# Nanobody variants against human TREM-1

The target is the Ig-like V-type domain of human triggering receptor expressed on myeloid cells 1 (TREM-1).

Target sequence: EEKYELKEGQTLDVKCDYTLEKFASSQKAWQIIRDGEMPKTLACTERPSKNSHPVQVGRIILEDYHDHGLLRVRMVNLQVEDSGLYQCVIYQPPKEPHMLFDRIRLVVT

Starting nanobody, numbered sequentially along the chain: EVQLVESGGGVVQPGRSLRLSCAASGFYFAVYDMHWVRQAPGKGLEWIGYIDVEDNTEYNPSLKSLVTISRDDSTNTLYLQMNSLRAEDTAIYYCAKPKFVHINPGNLEKLKYWGKGTLVTVSS

Structure prediction before any mutation:
């Protein structure tokens, strides 16, 4: 995991590169991992995932750029309570989720 | 493959202006913050500033009167405009980008991809 430190009110802006055209229509999810629990999905794209169409869940905005093989995840107006461990996945049950990069440890101060 | 190629360096007289370019390829330039960093001879790296995806900029306070950063997403090009150059501005100038997360200004350790740099020499 990599640690990122941000301040309250800033935006976390993550580029989850999937690069494989086969994942373009796949559902993508932004998840938080808490100790002793299964990953919790905070936001996900539609099924099938729509190209260049923002999906907003609270302060989280997902936008999937199919032609660039990239899911953009923004968490706006960060609060200290947003501190935690996060991951970006291809959500494909019954298969296990496919992680797009190593987890991010967010520290908001 | 991420590539960053700086250009526009050279020898200039004190008081003159110079515009550096950084040609980017191998990634979706429009969604990344882009940074400029310099290194004077015998000195450490000095962060110059960044420009975000909405063209908002932040600069190193010691350099803010000297520099303006801009970007052109249609040509995947980052620019550094430098004015009223002084001898102490002699340095290798690099463009750089973070791996996959926007970073706080000045956090050089999170800048994962760097160009080879372009030398600016300010000399009379």
């Amino acid at each position: 995991e990599e640690k990122y430190e941000l301040k309250e009110g800033q935006t976390l802006d993550v580029k989850c590169d999937y690069t494989l055209e086969k994942f373009a229509s796949s559902q993508k999810a932004w998840q938080i991992i808490r100790d002793g629990e299964m990953p919790k999905t905070l936001a996900c794209t539609e099924r099938p995932s729509k190209n260049s169409h923002p999906v907003q869940v609270g302060r989280i905005i997902l936008e999937d750029y199919h032609d660039h093989g990239l899911l953009r995840v923004r968490m706006v107006n960060l609060q200290v309570e947003d501190s935690g461990l996060y991951q970006c996945v291809i959500y494909q049950p019954p298969k296990e989720p496919h992680m797009l990069f190593d987890r991010i440890r967010l520290v908001v101060t | 493959e991420v590539q960053l190629v700086e250009s526009g360096g050279g020898v200039v007289q004190p008081g003159r202006s110079l515009r550096l370019s950084c040609a980017a390829s191998g990634f979706y330039f429009a969604v990344y913050d882009m940074h400029w960093v310099r290194q004077a001879p015998g000195k450490g790296l000095e962060w110059i500033g960044y420009i975000d995806v909405e063209d908002n900029t932040e600069y190193n306070p010691s350099l803010k009167s000297l520099v303006t950063i801009s970007r052109d997403d249609s040509t995947n090009t980052l620019y550094l405009q430098m004015n009223s150059l002084r001898a102490e501005d002699t340095a290798i100038y690099y463009c750089a980008k973070p791996k996959f997360v926007h970073i706080n200004p000045g956090n050089l350790e999170k800048l994962k991809y760097w160009g080879k740099g372009t030398l600016v020499t300010v000399s009379s």

All structures here are computed models, and the binding outcomes drawn from them are predictions, not measurements.

## CDR3 along the target's strands

The first variant swaps I to F at position 103 in the binder's CDR3, and predicted binding is essentially unchanged. I103 only grazes target Y4, and the larger ring merely brushes Y4 and L6. New contacts appear elsewhere, including a salt bridge from binder K112 to target E2, without a net benefit. The starting design remains the parent sequence, the one each new swap is made on and compared with.

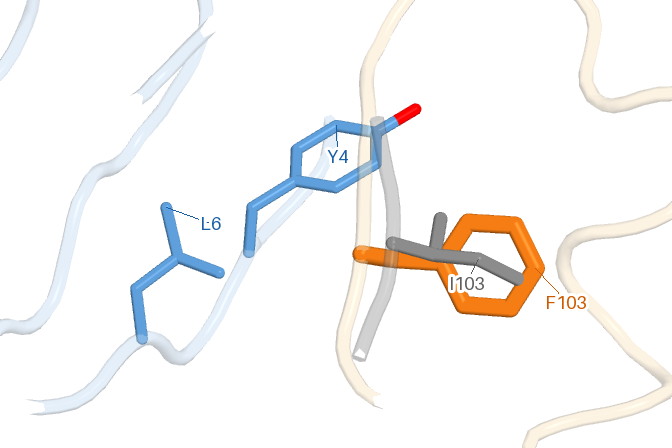
I to F at position 103 beside target Y4 and L6, with the old side chain gray, the new one orange and target residues blue. These views use one predicted model apiece and draw its polar contacts as dashes; the text follows the consensus of the predictions, so the two can differ.

With F to G at position 100, predicted affinity increases. The phenyl ring lies against target K15, F101 and I104, and glycine gives up that packing while keeping the backbone hydrogen bond with K15. Binder K99 gains a salt bridge to target D102, and binder Y28 reaches target L70. Removing the ring may let the loop settle more comfortably, so a side chain that touches the target is not necessarily helping. G100 is carried forward.

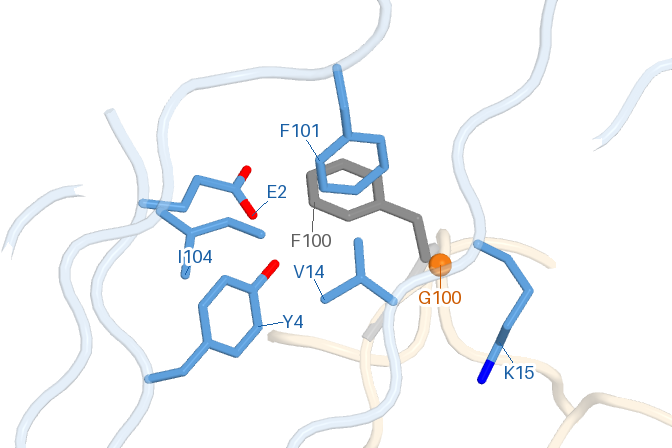
F to G at position 100, with target K15, F101, I104 and their neighbors.

Swapping N to L at position 104 leaves predicted binding about the same. Asparagine hydrogen bonds to the backbone of target E5, whereas leucine rests against target L6. This looks like an even trade of a polar contact for a hydrophobic one, and N104 stays.

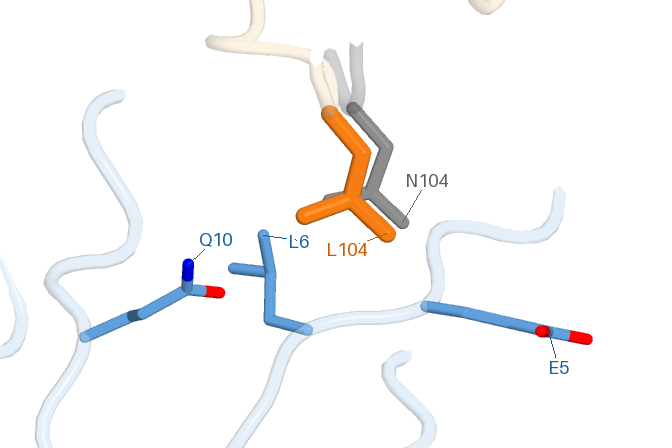
N to L at position 104, near target E5, L6 and Q10.

N to Q at position 104 also has a neutral predicted effect. The longer amide preserves the hydrogen bond to the backbone of target E5 and adds some packing against that residue. The extra reach seems to be tolerated without being useful, so the swap is not kept.

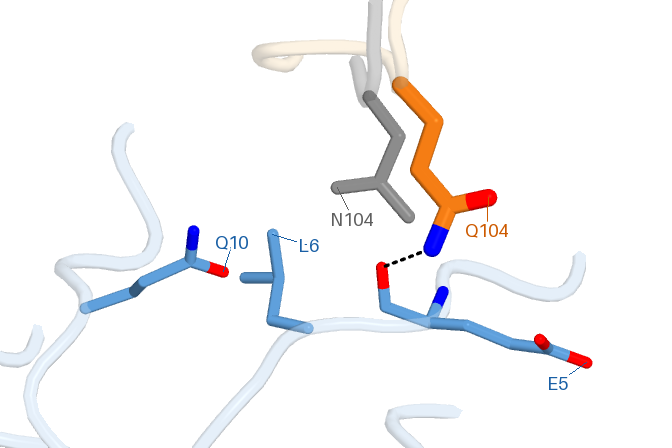
N to Q at position 104, near target E5, L6 and Q10.

For V to G at position 101, predicted binding is reduced. Valine sits among target Y4, V14 and F101, a hydrophobic patch suited to its methyl groups. Glycine makes a backbone hydrogen bond with target D13 but loses that packing, and the salt bridge from binder K99 to target D102 goes too. Unlike its neighbor at 100, this side chain appears to be needed, and V101 stays.

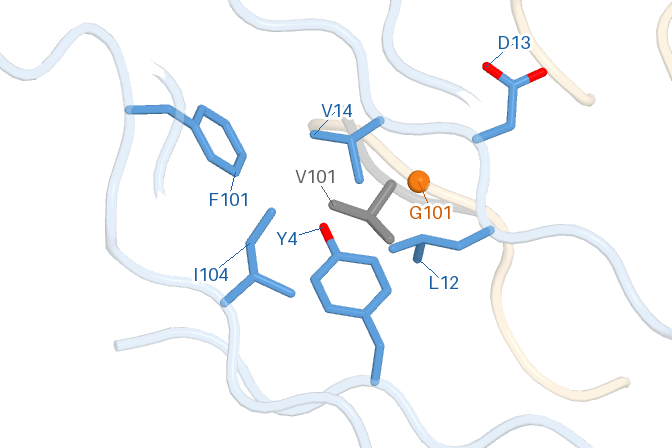
V to G at position 101, with target Y4, D13, V14 and F101 among the residues shown.

## CDR1 and the far end of CDR3

The next variant swaps Y to T at position 28 in CDR1, and predicted affinity decreases. Tyrosine spreads across target Y65, H68 and L70, while the short threonine finds no lasting partner. Binder V31 shifts toward target H68 and L70, losing its hydrogen bond to K15 and its contact with R72. That suggests the ring both covers target surface and holds CDR1 in place. The parent sequence keeps Y28.

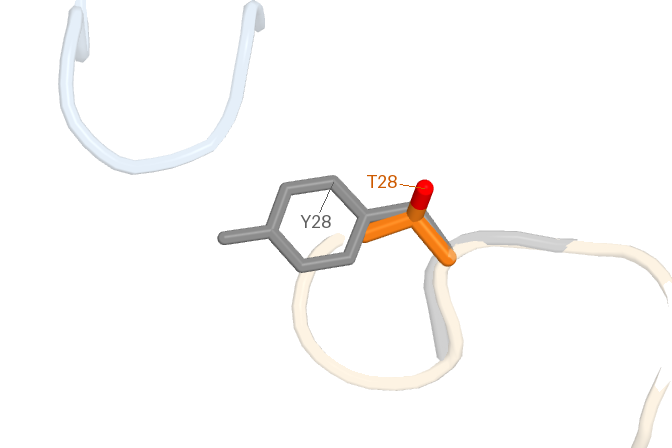
Y to T at position 28, with the old binder overlaid on the new pose and no target residue near enough to draw.

The predicted effect of K to G at position 110 is negative. This CDR3 lysine hydrogen bonds to the backbone of target K3 and leans against Y4, and glycine maintains neither interaction. Lysine offers both a polar tip and a long aliphatic stem, and this site probably uses both. K110 is retained.

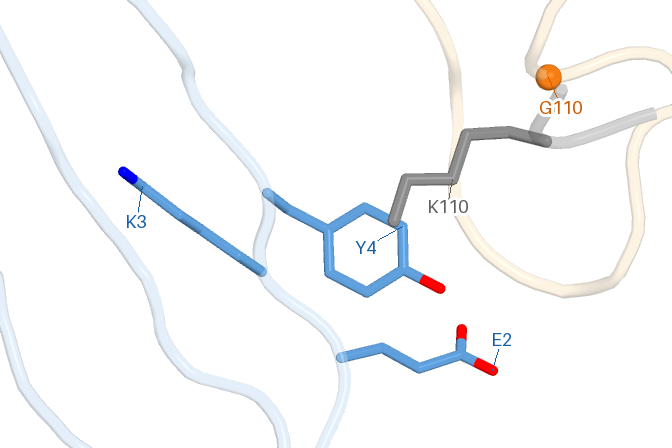
K to G at position 110, beside target E2, K3 and Y4.

Back in CDR1, V to I at position 31 makes no real difference to predicted binding. Both residues contact target K15 and hydrogen bond to it through their backbone. The added carbon comes with a change of partner from target R72 to L70, apparently of similar value, so V31 stays.

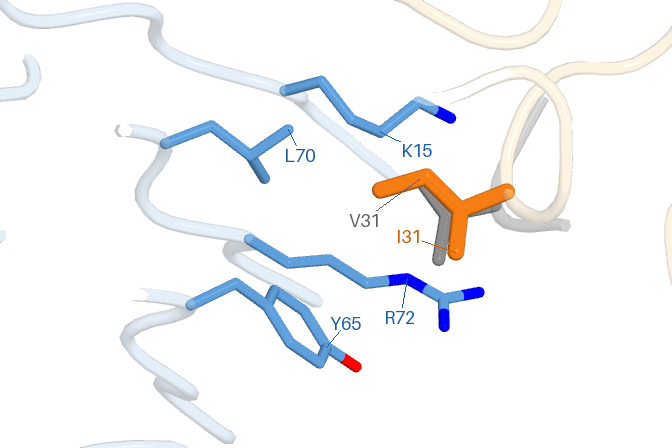
V to I at position 31, with target K15, Y65, L70 and R72.

## CDR3 and CDR2 around target D13

With H to K at position 102, predicted binding is improved. The backbone hydrogen bond with target D13 persists, and lysine now also lies against that residue. A positive side chain near an aspartate is a plausible advantage, although the model shows no salt bridge between them. Next door, binder V101 extends its packing to target I104. K102 joins G100 in the parent sequence.

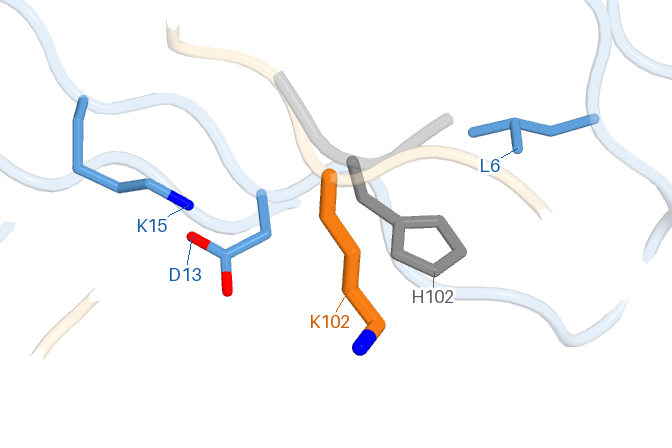
H to K at position 102, near target L6, D13 and K15.

On this new background, N to L at position 104 again leaves predicted affinity level. Hydrogen bonds to target Q10 and the E5 backbone give way to packing against E5 and L6, while binder K102 loses its packing with target D13. A matching outcome on different backgrounds supports reading position 104 as tolerant. N104 remains.

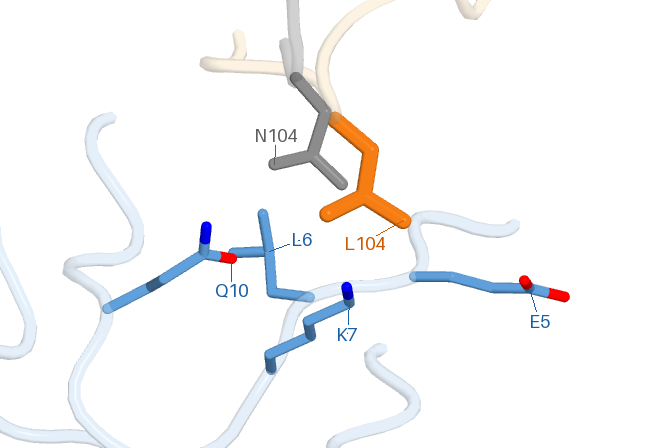
N to L at position 104, with target E5, L6, K7 and Q10.

In CDR2, the swap is V to D at position 53, and predicted affinity increases sharply. Valine hardly reaches target R72, but aspartate forms a salt bridge with it. Binder Y32 also gains contact with target L70. The new carboxylate lies close to the similarly charged target D13, yet pairing with the arginine appears to outweigh any repulsion. The parent sequence now carries D53, G100 and K102.

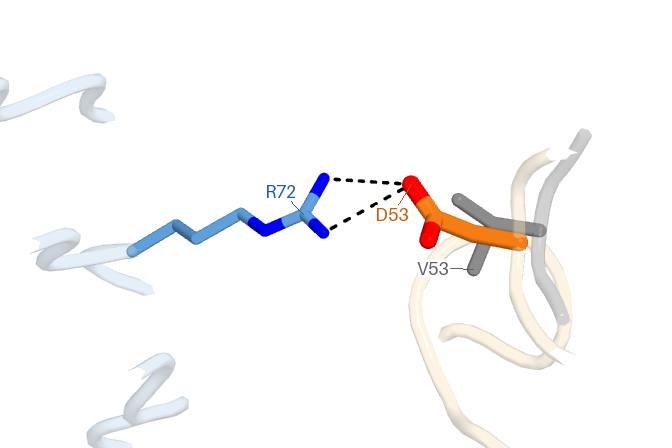
V to D at position 53, facing target R72.

## CDR3 at the target's F101 and D102 loop

G to D at position 100 has a strongly negative predicted effect. Aspartate keeps the backbone hydrogen bond with target K15 and touches target F101, but binder K99 loses both its packing there and its salt bridge to target D102. Since phenylalanine and aspartate each fare worse than glycine, the site may need minimal bulk or glycine's backbone freedom. Placing a charge against an aromatic ring could add a desolvation cost. G100 stays.

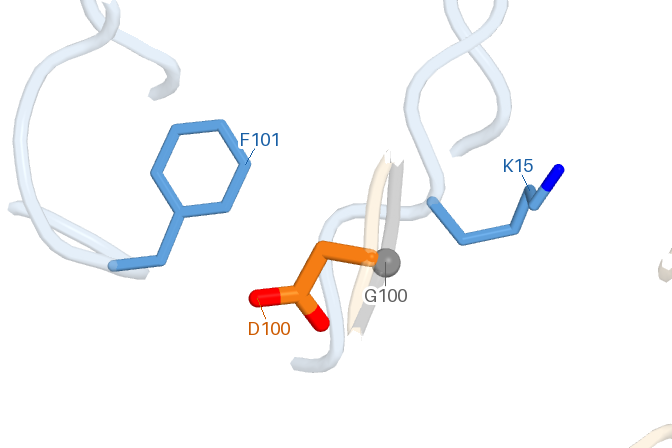
G to D at position 100, with target K15 and F101.

After K to G at position 99, predicted binding is about unchanged. Glycine gives up lysine's contact with target F101 and its salt bridge to D102, while binder Y28 regains target L70 and binder N104 regains target Q10. Either those gains compensate or the bridge is worth little, which cautions against using it alone to explain the results at position 100. The parent sequence keeps K99.

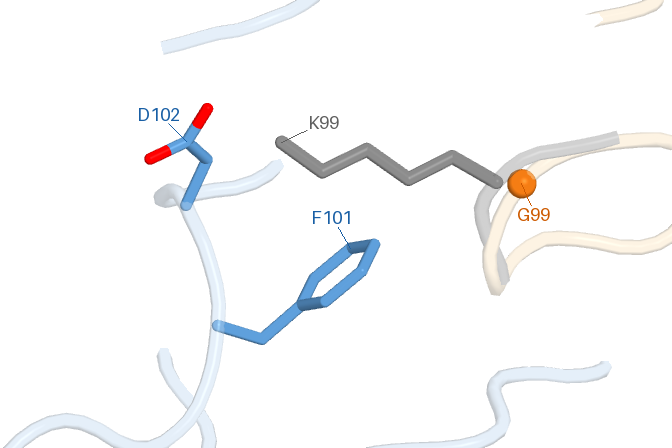
K to G at position 99, beside target F101 and D102.

## The CDR1 patch and the center of CDR3

Swapping Y to N at position 28 greatly reduces predicted binding. Asparagine stays against target H68 and even hydrogen bonds to its backbone, but contact with target Y65 is gone. Binder V31 also loses target R72, and binder Y32 loses its packing with target K15 and L70. A small polar group seems unable to replace the broad ring, so Y28 stays.

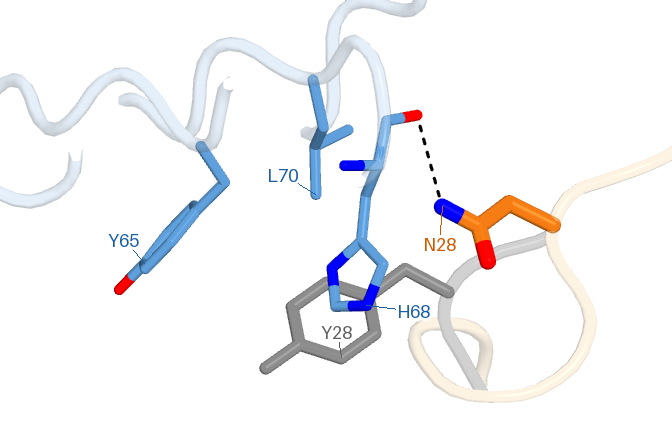
Y to N at position 28, with target Y65, H68 and L70.

Predicted affinity decreases with V to I at position 101. Isoleucine touches the same target residues as valine: Y4, V14, F101 and I104. The difference is next door, where binder K102 loses its backbone hydrogen bond and packing with target D13. The extra carbon may wedge the loop away from the target strand, showing how a conservative swap can act through a neighbor. V101 is retained.

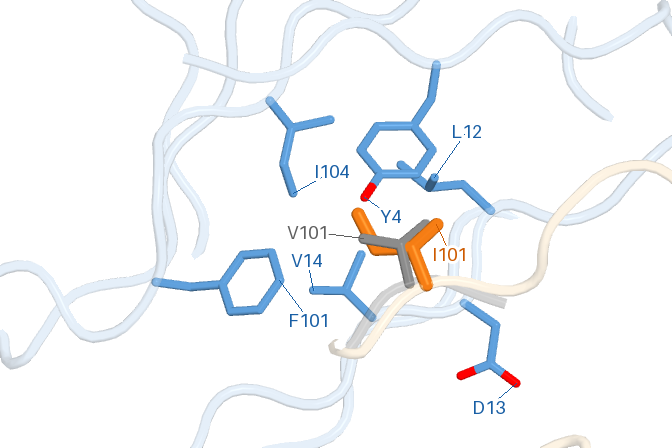
V to I at position 101, among target Y4, L12, D13, V14, F101 and I104.

For K to N at position 102, the predicted effect is negative. Asparagine keeps the backbone pairing with target D13, adds hydrogen bonds to the backbone of T11 and D13, and nestles against L12 and D13. These contacts do not explain the decline. A preference for positive charge would fit lysine outperforming both histidine and asparagine, but that is an inference. K102 stays.

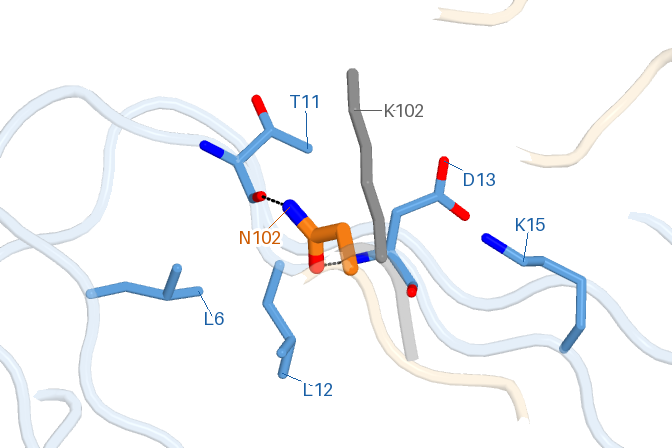
K to N at position 102, with target L6, T11, L12, D13 and K15.

Repeated on the current parent sequence, V to G at position 101 makes predicted affinity decrease steeply. Packing against target Y4, V14, F101 and I104 is replaced by a backbone hydrogen bond with D13. This time binder G100 also loses its backbone bond with target K15, which may explain why the penalty is larger than before. The swap is dropped.

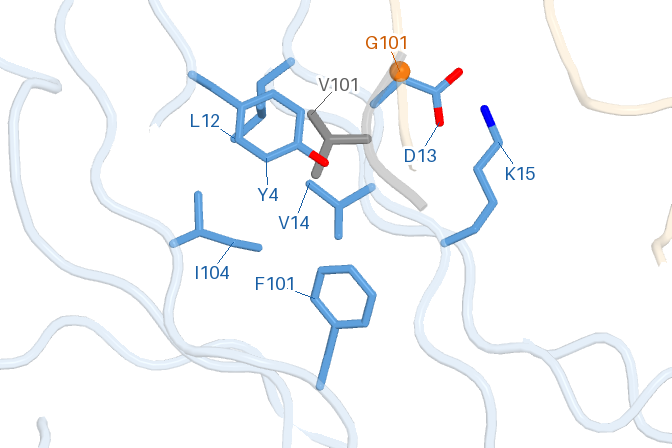
V to G at position 101, with target Y4, D13, V14, K15, F101 and I104 among those shown.

With Y to Q at position 28, predicted binding is much reduced. Glutamine touches target H68 but misses Y65, and binder V31 and Y32 lose target R72 and L70, respectively. Binder Y32 gains a hydrogen bond to target D17, as it does with threonine or asparagine at 28. That recurring shift suggests CDR1 slips into a less favorable arrangement without the ring. Y28 remains.

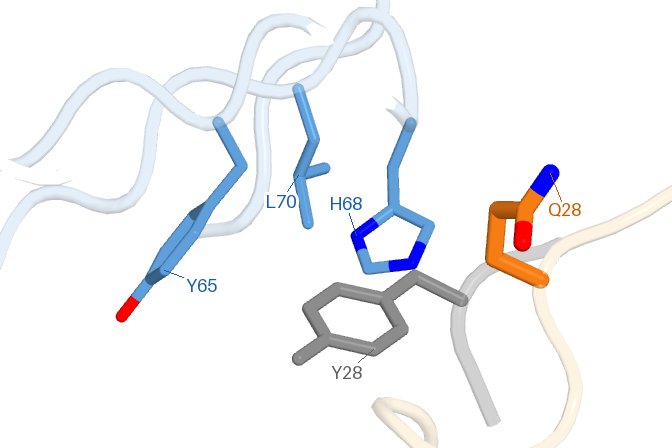
Y to Q at position 28, with target Y65, H68 and L70.

## The whole interface

The best design in the series combines V to D at position 53, F to G at position 100 and H to K at position 102. Its predicted binding is greatly improved over the start, and its interface is modeled with confidence.

Final sequence: EVQLVESGGGVVQPGRSLRLSCAASGFYFAVYDMHWVRQAPGKGLEWIGYIDDEDNTEYNPSLKSLVTISRDDSTNTLYLQMNSLRAEDTAIYYCAKPKGVKINPGNLEKLKYWGKGTLVTVSS

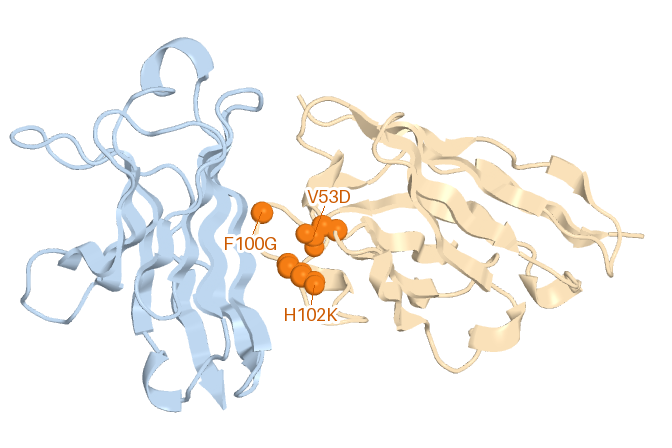
The final complex, with the target pale blue, the binder pale orange and side chains that differ from the start as orange spheres.

The predictions favor a CDR3 whose backbone pairs with the target strand at D13 and K15. Along that stretch, the binder does best with glycine at 100, valine at 101 to fit the hydrophobic patch of target Y4, V14, F101 and I104, and lysine at 102 beside target D13. Around this core, the models prefer an aromatic tyrosine at 28 against target Y65 and H68, an acidic side chain at 53 opposite target R72, and lysine at 110 reaching target K3 and Y4.

Binder positions 31, 99, 103 and 104 tolerate the swaps tried, with no predicted gain. The predictions argue against bulk or negative charge at 100, either removing or enlarging the side chain at 101, giving up the lysine at 102 or 110, and replacing the ring at 28 with a smaller polar group, even when a new hydrogen bond comes with the change.